The target was an NlpC/P60 domain-containing protein from Hyphomicrobiales, and the sequence used may represent just one of its domains. The binder was a 114-residue nanobody (VHH).

Target sequence: MPDRLSAWQLEAFSRLIGAPYDPENRAPGFHCWGAFCAAQEILGRAGFPEFVPDSMTNRARIAALTGHPERGRWREIAAPEHGCAVLMGRSSLPIHIGCWLAIDGGGVLHAVPGPGVVFETLSRLRLASWRCITFHLPV

Starting nanobody sequence: QVQLVETGGGLVQPGGSLRLSCTASGFLLSKYGNTWYRQAPGKQRELVAVILRTIDESNYTDSVRGRFTISRDNTKNMVYLQMNSLKPEDTAVYYCNVMGSDSWGQGTQVTVSS

Backbone model:
């Protein structure tokens, strides 16, 4: 995918960044899966199935992220690429998801309790104790 | 079988209006973001308008902004493109689609000519 966003995509991402966090993904807020799906839609990918709310336990989120039927359509990659999924965990098991955007040197768009939808570098994510970060291309 | 059908095209004078409709059988348009594209003779298909599912926002290519409006009626499983202040440069075959699909219908011809 090209590194450049069209003017339309930049406008859409600017509206997405700063949206409030909502563990039930109720408009105008997003949970992590909801923000990931919105980012994918702006990039022209769609059809991701509905996911469990972020209000669920970490065990339920791990099960949903590791056992999700969509995961069979994803290919793990060694380094981030524009538009890839970013799975994040405090351990090797993921509890959180975001979308990699190859802008401003690269970073992850994700919904975070508190600040809402933000764009953060890998350095910032590691400081926030995301110990296991993996990258996946939706097919 | 999943199909998209575009209707509402026709011949109109510059400055006129048309409303295009998109219907789907076999699936719900509300499950996806919806798009309109157009293709003029000898040119590549271009995105005209989009309405996103996840953030409920519409956007447009610069040449139609302020003149065209994308909308949908989920109770009828329909998507529309309202085209006002039509210009000869808007002449094209118009296609609707859902985000992520590379399957296209036959389209509907819009011709703007005096």
């Amino acid at each position: 995918m090209p590194d450049r966003l069209s003017a339309w995509q930049l406008e859409a991402f600017s509206r997405l960044i700063g949206a409030p966090y909502d563990p039930e993904n109720r408009a105008p807020g997003f949970h992590c899966w909801g923000a990931f799906c919105a980012a994918q839609e702006i990039l022209g990918r769609a059809g991701f199935p509905e996911f469990v709310p972020d209000s669920m336990t970490n065990r339920a989120r791990i099960a949903a992220l590791t056992g999700h039927p969509e995961r069979g359509r994803w290919r793990e990659i060694a380094a981030p690429e524009h538009g890839c999924a970013v799975l994040m965990g405090r351990s090797s098991l993921p509890i959180h998801i975001g979308c990699w955007l190859a802008i401003d040197g690269g970073g992850v768009l994700h919904a975070v309790p508190g600040p809402g939808v933000v764009f953060e570098t890998l350095s910032r994510l590691r400081l926030a104790s995301w110990r296991c970060i993996t990258f996946h291309l939706p097919v | 079988q999943v199909q998209l059908v575009e209707t509402g095209g026709g011949l109109v004078q510059p400055g006129g209006s048309l409303r295009l409709s998109c219907t789907a059988s076999g699936f719900l348009l509300s499950k996806y973001g919806n798009t309109w594209y157009r293709q003029a003779p000898g040119k590549q298909r271009e995105l005209v308008a989009v309405i996103l599912r996840t953030i409920d926002e519409s956007n447009y290519t610069d040449s139609v902004r302020g003149r065209f409006t994308i909308s949908r009626d989920n109770t009828k499983n329909m998507v529309y493109l309202q085209m006002n202040s039509l210009k000869p440069e808007d002449t094209a075959v118009y296609y609707c689609n859902v985000m992520g699909s590379d399957s296209w219908g036959q389209g509907t011809q819009v011709t703007v000519s005096s």

The site comprised the helical target residues Ala7, Trp8, Glu11, Ala12, Arg15, Leu16, Ala38, Glu41 and Ile42, together with the loop residues Phe30, Gly44, Arg45, Ala46 and Arg71. Both chains are numbered sequentially, with no antibody numbering scheme applied. All structures and effects described here were computed, and none was confirmed by experiment.

Every mutation was made in the nanobody, and each mutant was built on and compared with the best design up to that point, called the baseline. The first baseline was the starting nanobody, which could not be placed reliably on the target.

## Mutant 1: Y32H/T54S/M99F/G100E

Y32H/T54S/M99F/G100E, which spanned all three CDRs, underperformed the starting design in silico. It put a smaller ring in CDR1, removed a methyl group in CDR2, and added an aromatic and an acidic side chain to CDR3. Neither design had a dependable binding mode, so the decline could not be traced to any contact or single mutation. The baseline was unchanged.

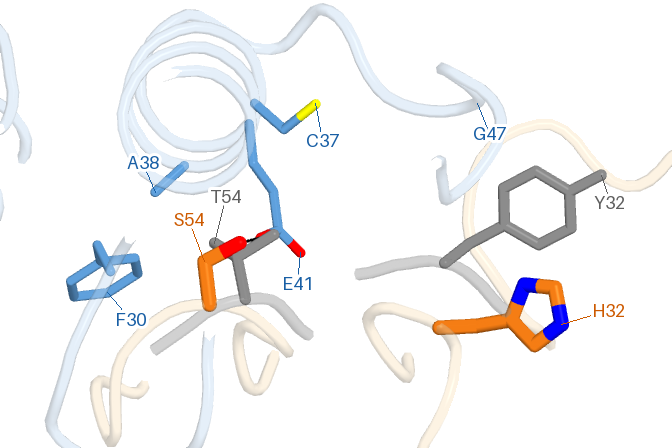
T54S and Y32H are shown with target Phe30, Ala38 and Glu41, with old side chains in gray, new ones in orange and target residues in blue. The close-ups each come from a single predicted structure, whose polar contacts are dashed; a bond that most other predictions lack is treated as absent in the text.

## Mutant 2: T54S

T54S alone, in CDR2, left the modelled interaction about as strong as before. The mutant did, however, yield interpretable contacts: nanobody Ser54 lay against target Ala38 and hydrogen-bonded to target Glu41 through both its backbone and its side chain. A small hydroxyl residue can donate to a carboxylate while taking up little room. With no clear gain, the mutation was not adopted at this stage.

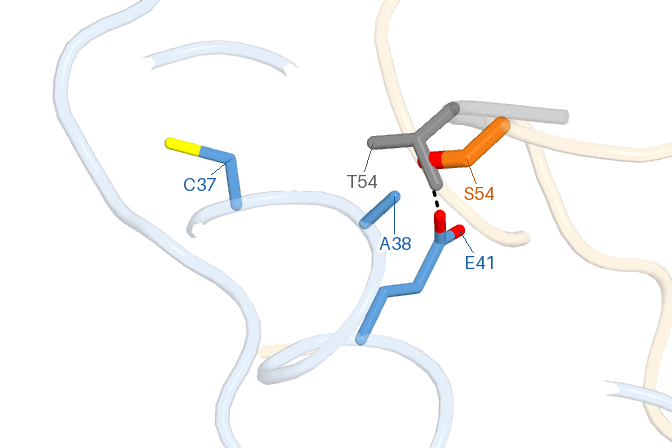
T54S is shown beside target Cys37, Ala38 and Glu41.

## Mutant 3: G100A

The modelled interaction got weaker with G100A in CDR3. Alanine adds a methyl group and restricts the backbone more than glycine does, but the placement of the nanobody remained uncertain, and no contact explained the loss. Gly100 was retained.

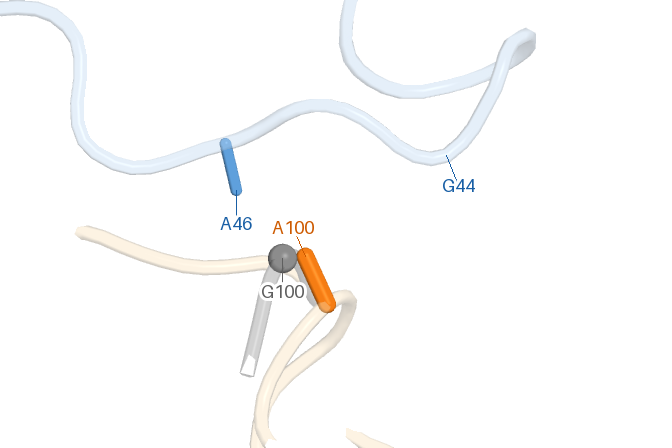
G100A is shown near target Gly44 and Ala46.

## Mutant 4: Y32L/M99R

Y32L/M99R underperformed the baseline in silico. The pair replaced a CDR1 aromatic ring with an aliphatic group and introduced a long, positively charged side chain into CDR3. No trustworthy binding mode emerged, the two effects could not be separated, and both mutations were dropped.

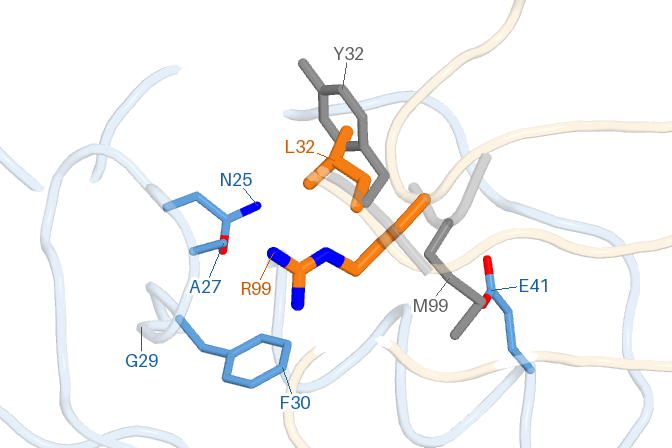
M99R and Y32L are shown with target Asn25, Phe30 and Glu41, with the old binder superposed on the new pose.

## Mutant 5: G33I

Introducing G33I into CDR1 weakened the modelled interaction. A bulky, β-branched residue in place of glycine may have crowded its surroundings or constrained the loop, although there were no reliable contacts against which to check either idea. The baseline kept Gly33.

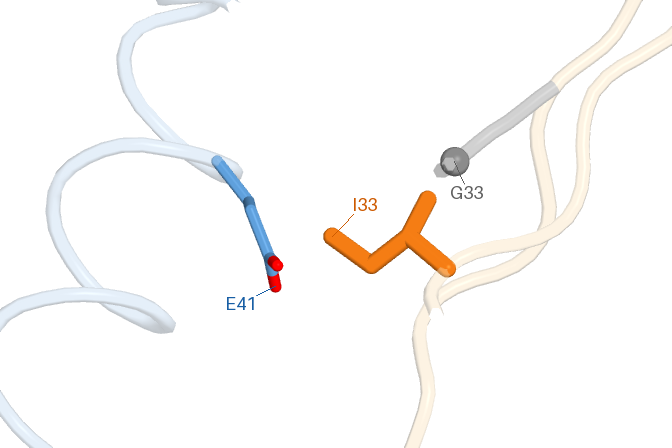
G33I is shown with target Glu41.

## Mutant 6: L52M

With L52M in CDR2, the nanobody underperformed in silico. Methionine preserved the hydrophobic character of the position but exchanged a branched shape for a longer, more flexible one. The orientation on the target stayed unresolved, leaving the cause unknown, and the mutation was discarded.

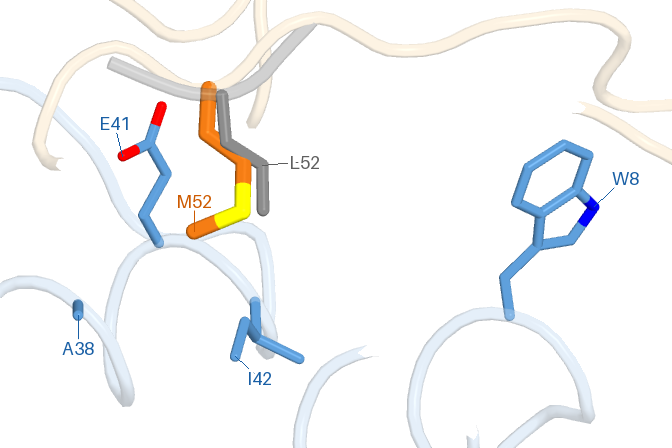
L52M is shown among target Trp8, Ala38, Glu41 and Ile42.

## Mutant 7: L52K

L52K, at the same position, also made the modelled interaction weaker. Lysine added a positive charge as well as length, and again no credible binding mode was found. Taken with the methionine result, this suggested that the shape of leucine mattered in addition to its nonpolar character. Leu52 stayed.

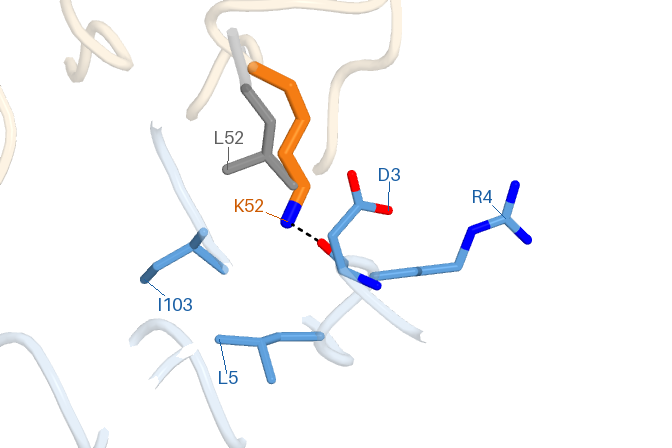
L52K is shown with target Asp3, Arg4, Leu5 and Ile103, with the old binder superposed on the new pose.

## Mutant 8: M99V

M99V in CDR3 outperformed the starting design in silico by a wide margin. The nanobody now took up a well-defined position, with Val99 resting against target Glu41 and Gly44, where a helix gives way to a loop. Because Gly44 has no side chain, a partner can approach the target backbone closely there, and a short, rigid, nonpolar valine plausibly fitted this surface better than methionine.

In the same complex, nanobody Thr54 contacted target Ala38 and hydrogen-bonded to Glu41, while nanobody Ile55 met target Leu16 and Ile42. The M99V mutant became the baseline.

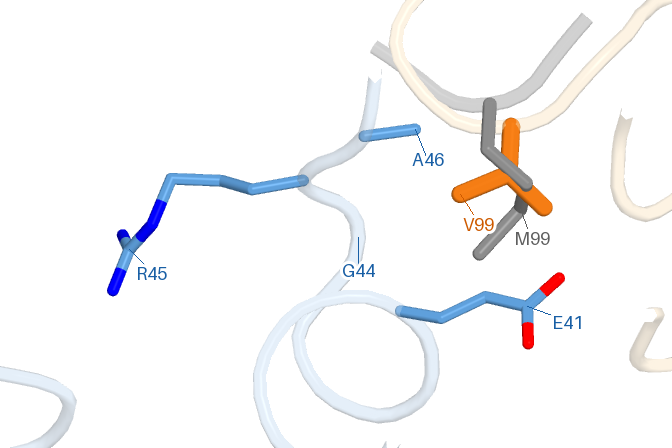
M99V is shown with target Glu41, Gly44, Arg45 and Ala46.

## Mutant 9: T54E

The modelled interaction became much weaker with T54E. Nanobody Thr54 had sat against target Ala38 and Glu41, forming backbone and side-chain hydrogen bonds to the latter, whereas the mutant had no dependable placement. Glutamate probably removed a hydrogen-bond donor and brought a larger, negatively charged group up to the target carboxylate. This reading agreed with the earlier tolerance of serine. Thr54 was kept.

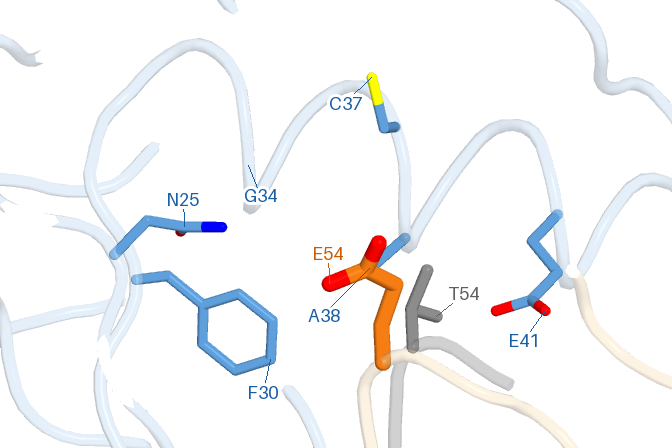
T54E is shown with target Phe30, Cys37, Ala38 and Glu41.

## Mutant 10: V99K

V99K heavily underperformed the baseline in silico. The contacts of Val99 with target Glu41 and Gly44 gave way to an uncertain binding mode. A lysine might have been expected to pair with Glu41, but the result suggested that a compact fit counted for more here than charge complementarity, in keeping with the poorer showing of methionine. Val99 remained.

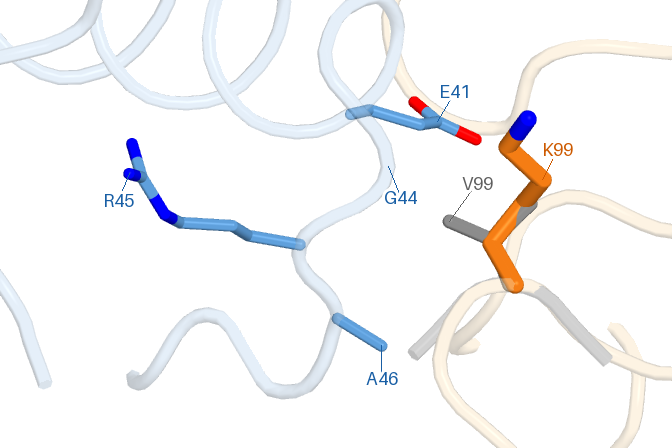
V99K is shown next to target Glu41, Gly44, Arg45 and Ala46.

## Mutant 11: T54S/I55L/D56G/G100D

Combining T54S/I55L/D56G/G100D made the modelled interaction stronger. In CDR2, Ser54 preserved the contact with target Ala38 and both hydrogen bonds to Glu41. Ile55 had touched target Leu16 and Ile42, whereas Leu55 reached Ala12, Leu16 and Phe30, a nonpolar patch suited to an aliphatic side chain. Position 56 made no persistent target contact as either aspartate or glycine.

In CDR3, Gly100 had only grazed target Gly44 and Ala46. Asp100 lay against Arg45 and Ala46 and hydrogen-bonded to the Ala46 backbone, placing an acidic group by a loop that carries a positive charge. Elsewhere, nanobody framework residue Arg65 gained a salt bridge with target Glu11, and the backbone of nanobody Gly33 lost a hydrogen bond to Glu41. The new contacts at positions 55 and 100 were plausible sources of the gain, but neither was isolated. All four mutations entered the baseline.

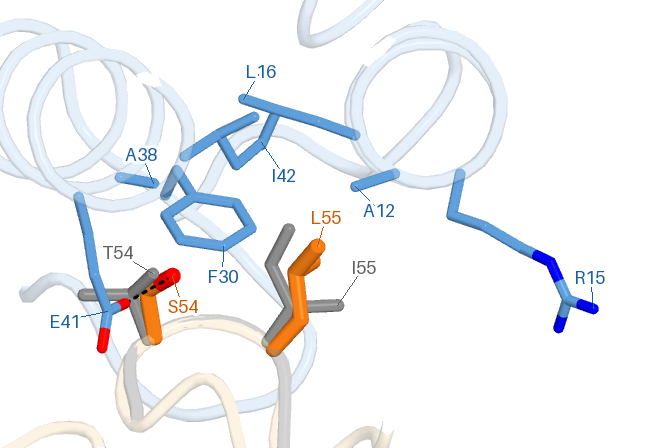
T54S and I55L are shown with target Ala12, Leu16, Phe30, Ala38, Glu41 and Ile42.

## Mutant 12: G33R/I51F/L52R/D100F

G33R/I51F/L52R/D100F greatly weakened the modelled interaction, and the nanobody could no longer be positioned with confidence. In the baseline, Gly33 and Ile51 had only brushed target Glu41, Leu52 had contacted Trp8, Glu41 and Ile42, and Asp100 had engaged the Arg45–Ala46 loop. The mutant enlarged all four side chains, put a charge into a largely hydrophobic contact and removed the carboxylate at position 100. Any of these changes could have contributed, and none was carried forward.

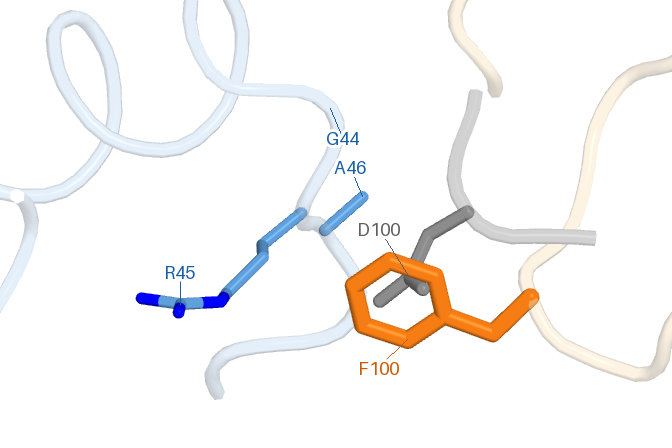
D100F is shown with target Gly44, Arg45 and Ala46, with the mutant superposed on the earlier design's pose.

## Mutant 13: I51P/S54N/L55T/V99N

In silico, I51P/S54N/L55T/V99N underperformed the baseline severely and gave no reliable binding mode. Threonine and asparagine put polar groups where Leu55 had met target Leu16 and Phe30 and where Val99 had met Glu41 and Gly44. Asn54 was bulkier than the serine that had bonded to Glu41, and Pro51 may have distorted the backbone leading into CDR2. The individual costs could not be separated, and the baseline stood.

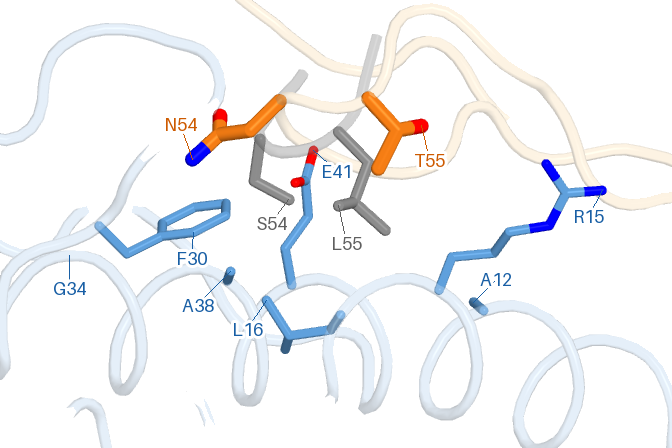
S54N and L55T are shown with target Leu16, Phe30, Ala38 and Glu41, with the mutant superposed on the earlier design's pose.

## Mutant 14: G56D/E57D/S58T/V99M

A much weaker modelled interaction followed G56D/E57D/S58T/V99M, with no well-defined complex. Nanobody Gly56 and Ser58 had made no lasting target contacts, while Glu57 had formed a salt bridge with target Arg15 that a shorter aspartate might not reproduce. The return to Met99 was a likely contributor, since it reversed the single mutation behind the earlier large gain, but the CDR2 changes could not be ruled out. The set was discarded.

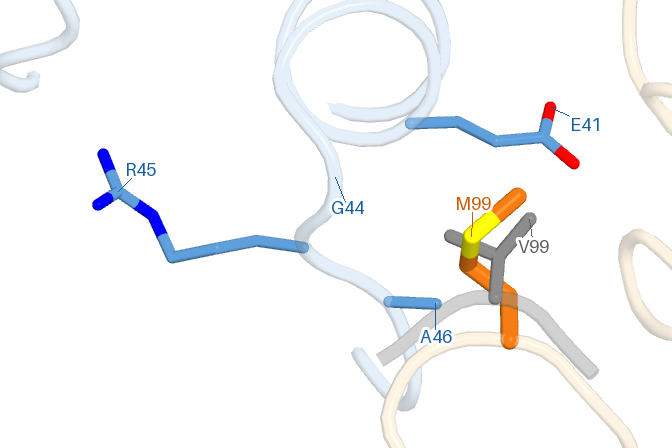
V99M is shown with target Glu41, Gly44, Arg45 and Ala46.

## Mutant 15: L52F

L52F underperformed in silico by a large margin. Nanobody Leu52 had contacted target Trp8, Glu41 and Ile42; Phe52 kept the last two but touched Ala12 in place of Trp8. Nanobody Asn59 gained a hydrogen bond to target Glu11, and Thr61 came into contact with Trp8. At the same time, Leu55 lost target Phe30, and the salt bridge between Arg65 and target Glu11 disappeared.

The larger ring appeared to shift the nanobody on the site, creating new contacts at the expense of more useful ones. As with methionine, hydrophobicity alone was not enough, and Leu52 was retained.

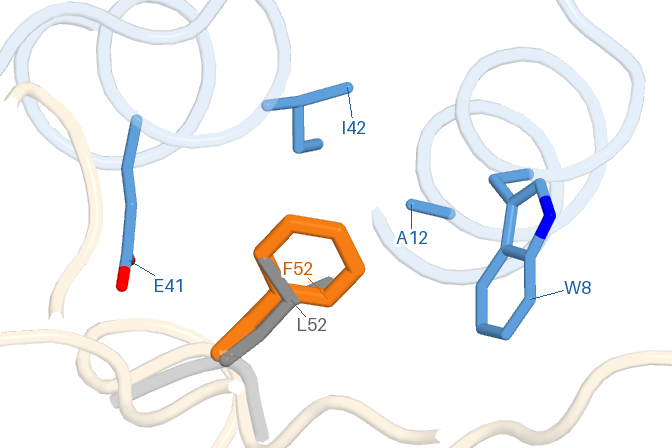
L52F is shown among target Trp8, Ala12, Glu41 and Ile42.

## Mutant 16: R53K/E57T

The CDR2 pair R53K/E57T strengthened the modelled interaction. Lys53 kept the hydrogen bond that Arg53 had made to target Glu41, a bond formed by the nanobody backbone and therefore available to either residue. Thr57 still lay against target Arg15 but gave up the salt bridge made by Glu57.

These contacts did not explain the gain, and neither mutation was tested alone. The result did indicate that the salt bridge to Arg15 was dispensable in this setting, as surface ion pairs often are when they compete with water. Both mutations joined the baseline.

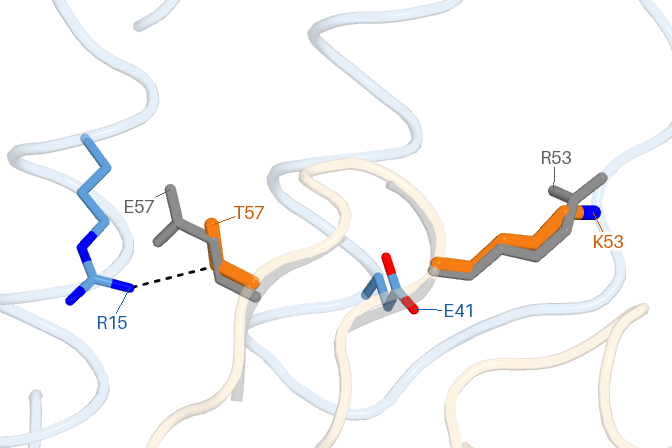
E57T and R53K are shown with target Arg15 and Glu41.

## Mutant 17: L55G

With L55G, the modelled interaction got far weaker. Nanobody Leu55 had covered target Leu16 and Phe30, and without its side chain the binding mode became uncertain. Glycine presumably left this hydrophobic patch unfilled, and next to Gly56 it may also have made CDR2 too flexible. Leu55 was kept.

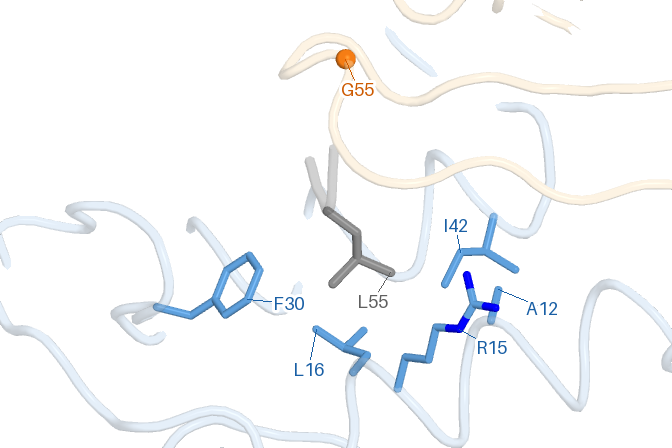
L55G is shown with target Ala12, Leu16, Phe30 and Ile42, with the mutant superposed on the earlier design's pose.

## Mutant 18: G33L/K53E

G33L/K53E markedly underperformed the baseline in silico and lacked a dependable placement. Both nanobody positions had bordered target Glu41, Gly33 with a marginal contact and Lys53 through its backbone hydrogen bond. Leucine may have crowded this area, consistent with the other enlargements at position 33, while Glu53 may have been repelled by the target carboxylate. The two explanations could not be distinguished, and neither mutation was adopted.

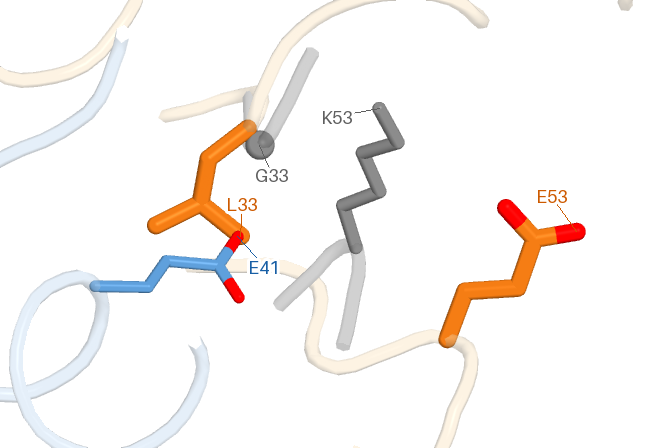
G33L and K53E are shown with target Glu41, with the mutant superposed on the earlier design's pose.

## Final design and requirements of the site

The best design was mutant 16, which carried R53K/T54S/I55L/D56G/E57T/M99V/G100D relative to the start. It far outperformed the starting nanobody in silico, and its interface was predicted with confidence.

Final nanobody sequence: QVQLVETGGGLVQPGGSLRLSCTASGFLLSKYGNTWYRQAPGKQRELVAVILKSLGTSNYTDSVRGRFTISRDNTKNMVYLQMNSLKPEDTAVYYCNVVDSDSWGQGTQVTVSS

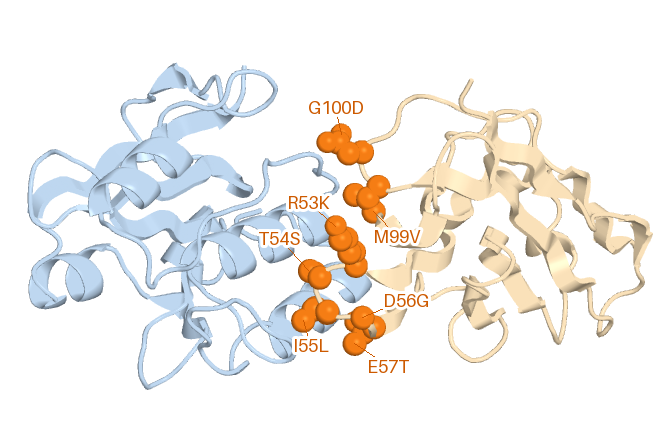
The whole final complex is shown with the target in pale blue, the binder in pale orange and the side chains that differ from the start as orange spheres.

The predictions favored an interface built by CDR2 and CDR3 around target Glu41. This residue accepted hydrogen bonds from the backbone of nanobody Lys53 and from the backbone and side chain of Ser54, and was flanked by Leu52 and Val99. Position 54, next to target Ala38, suited a small hydroxyl residue, either serine or threonine. Position 99 suited a compact nonpolar side chain against target Gly44, and valine there gave the clearest gain from a single mutation.

The hydrophobic parts of the site favored aliphatic residues of the right size: leucine at position 52 against target Ile42, and leucine or isoleucine at position 55 against Leu16, with leucine also reaching Phe30. Nanobody Leu47, Val50 and Asn59 covered target Trp8, although they were never varied. Among the polar contacts, nanobody Arg65 paired with target Glu11, and Asp100 hydrogen-bonded to the target Ala46 backbone and formed a salt bridge with Arg71 in the final complex. Target Arg15 did not require an acidic partner, as threonine served at position 57.

Single mutations argued against long side chains at nanobody position 99, glutamate at 54, loss of the side chain at 55, and aromatic, flexible or charged replacements for Leu52. Every mutant with a bulky residue at position 33 also underperformed in silico, as did the one with an acid at 53, although most of that evidence came from combinations. Overall, the predictions favored closely fitting side chains and preserved hydrogen bonds to Glu41 over added bulk.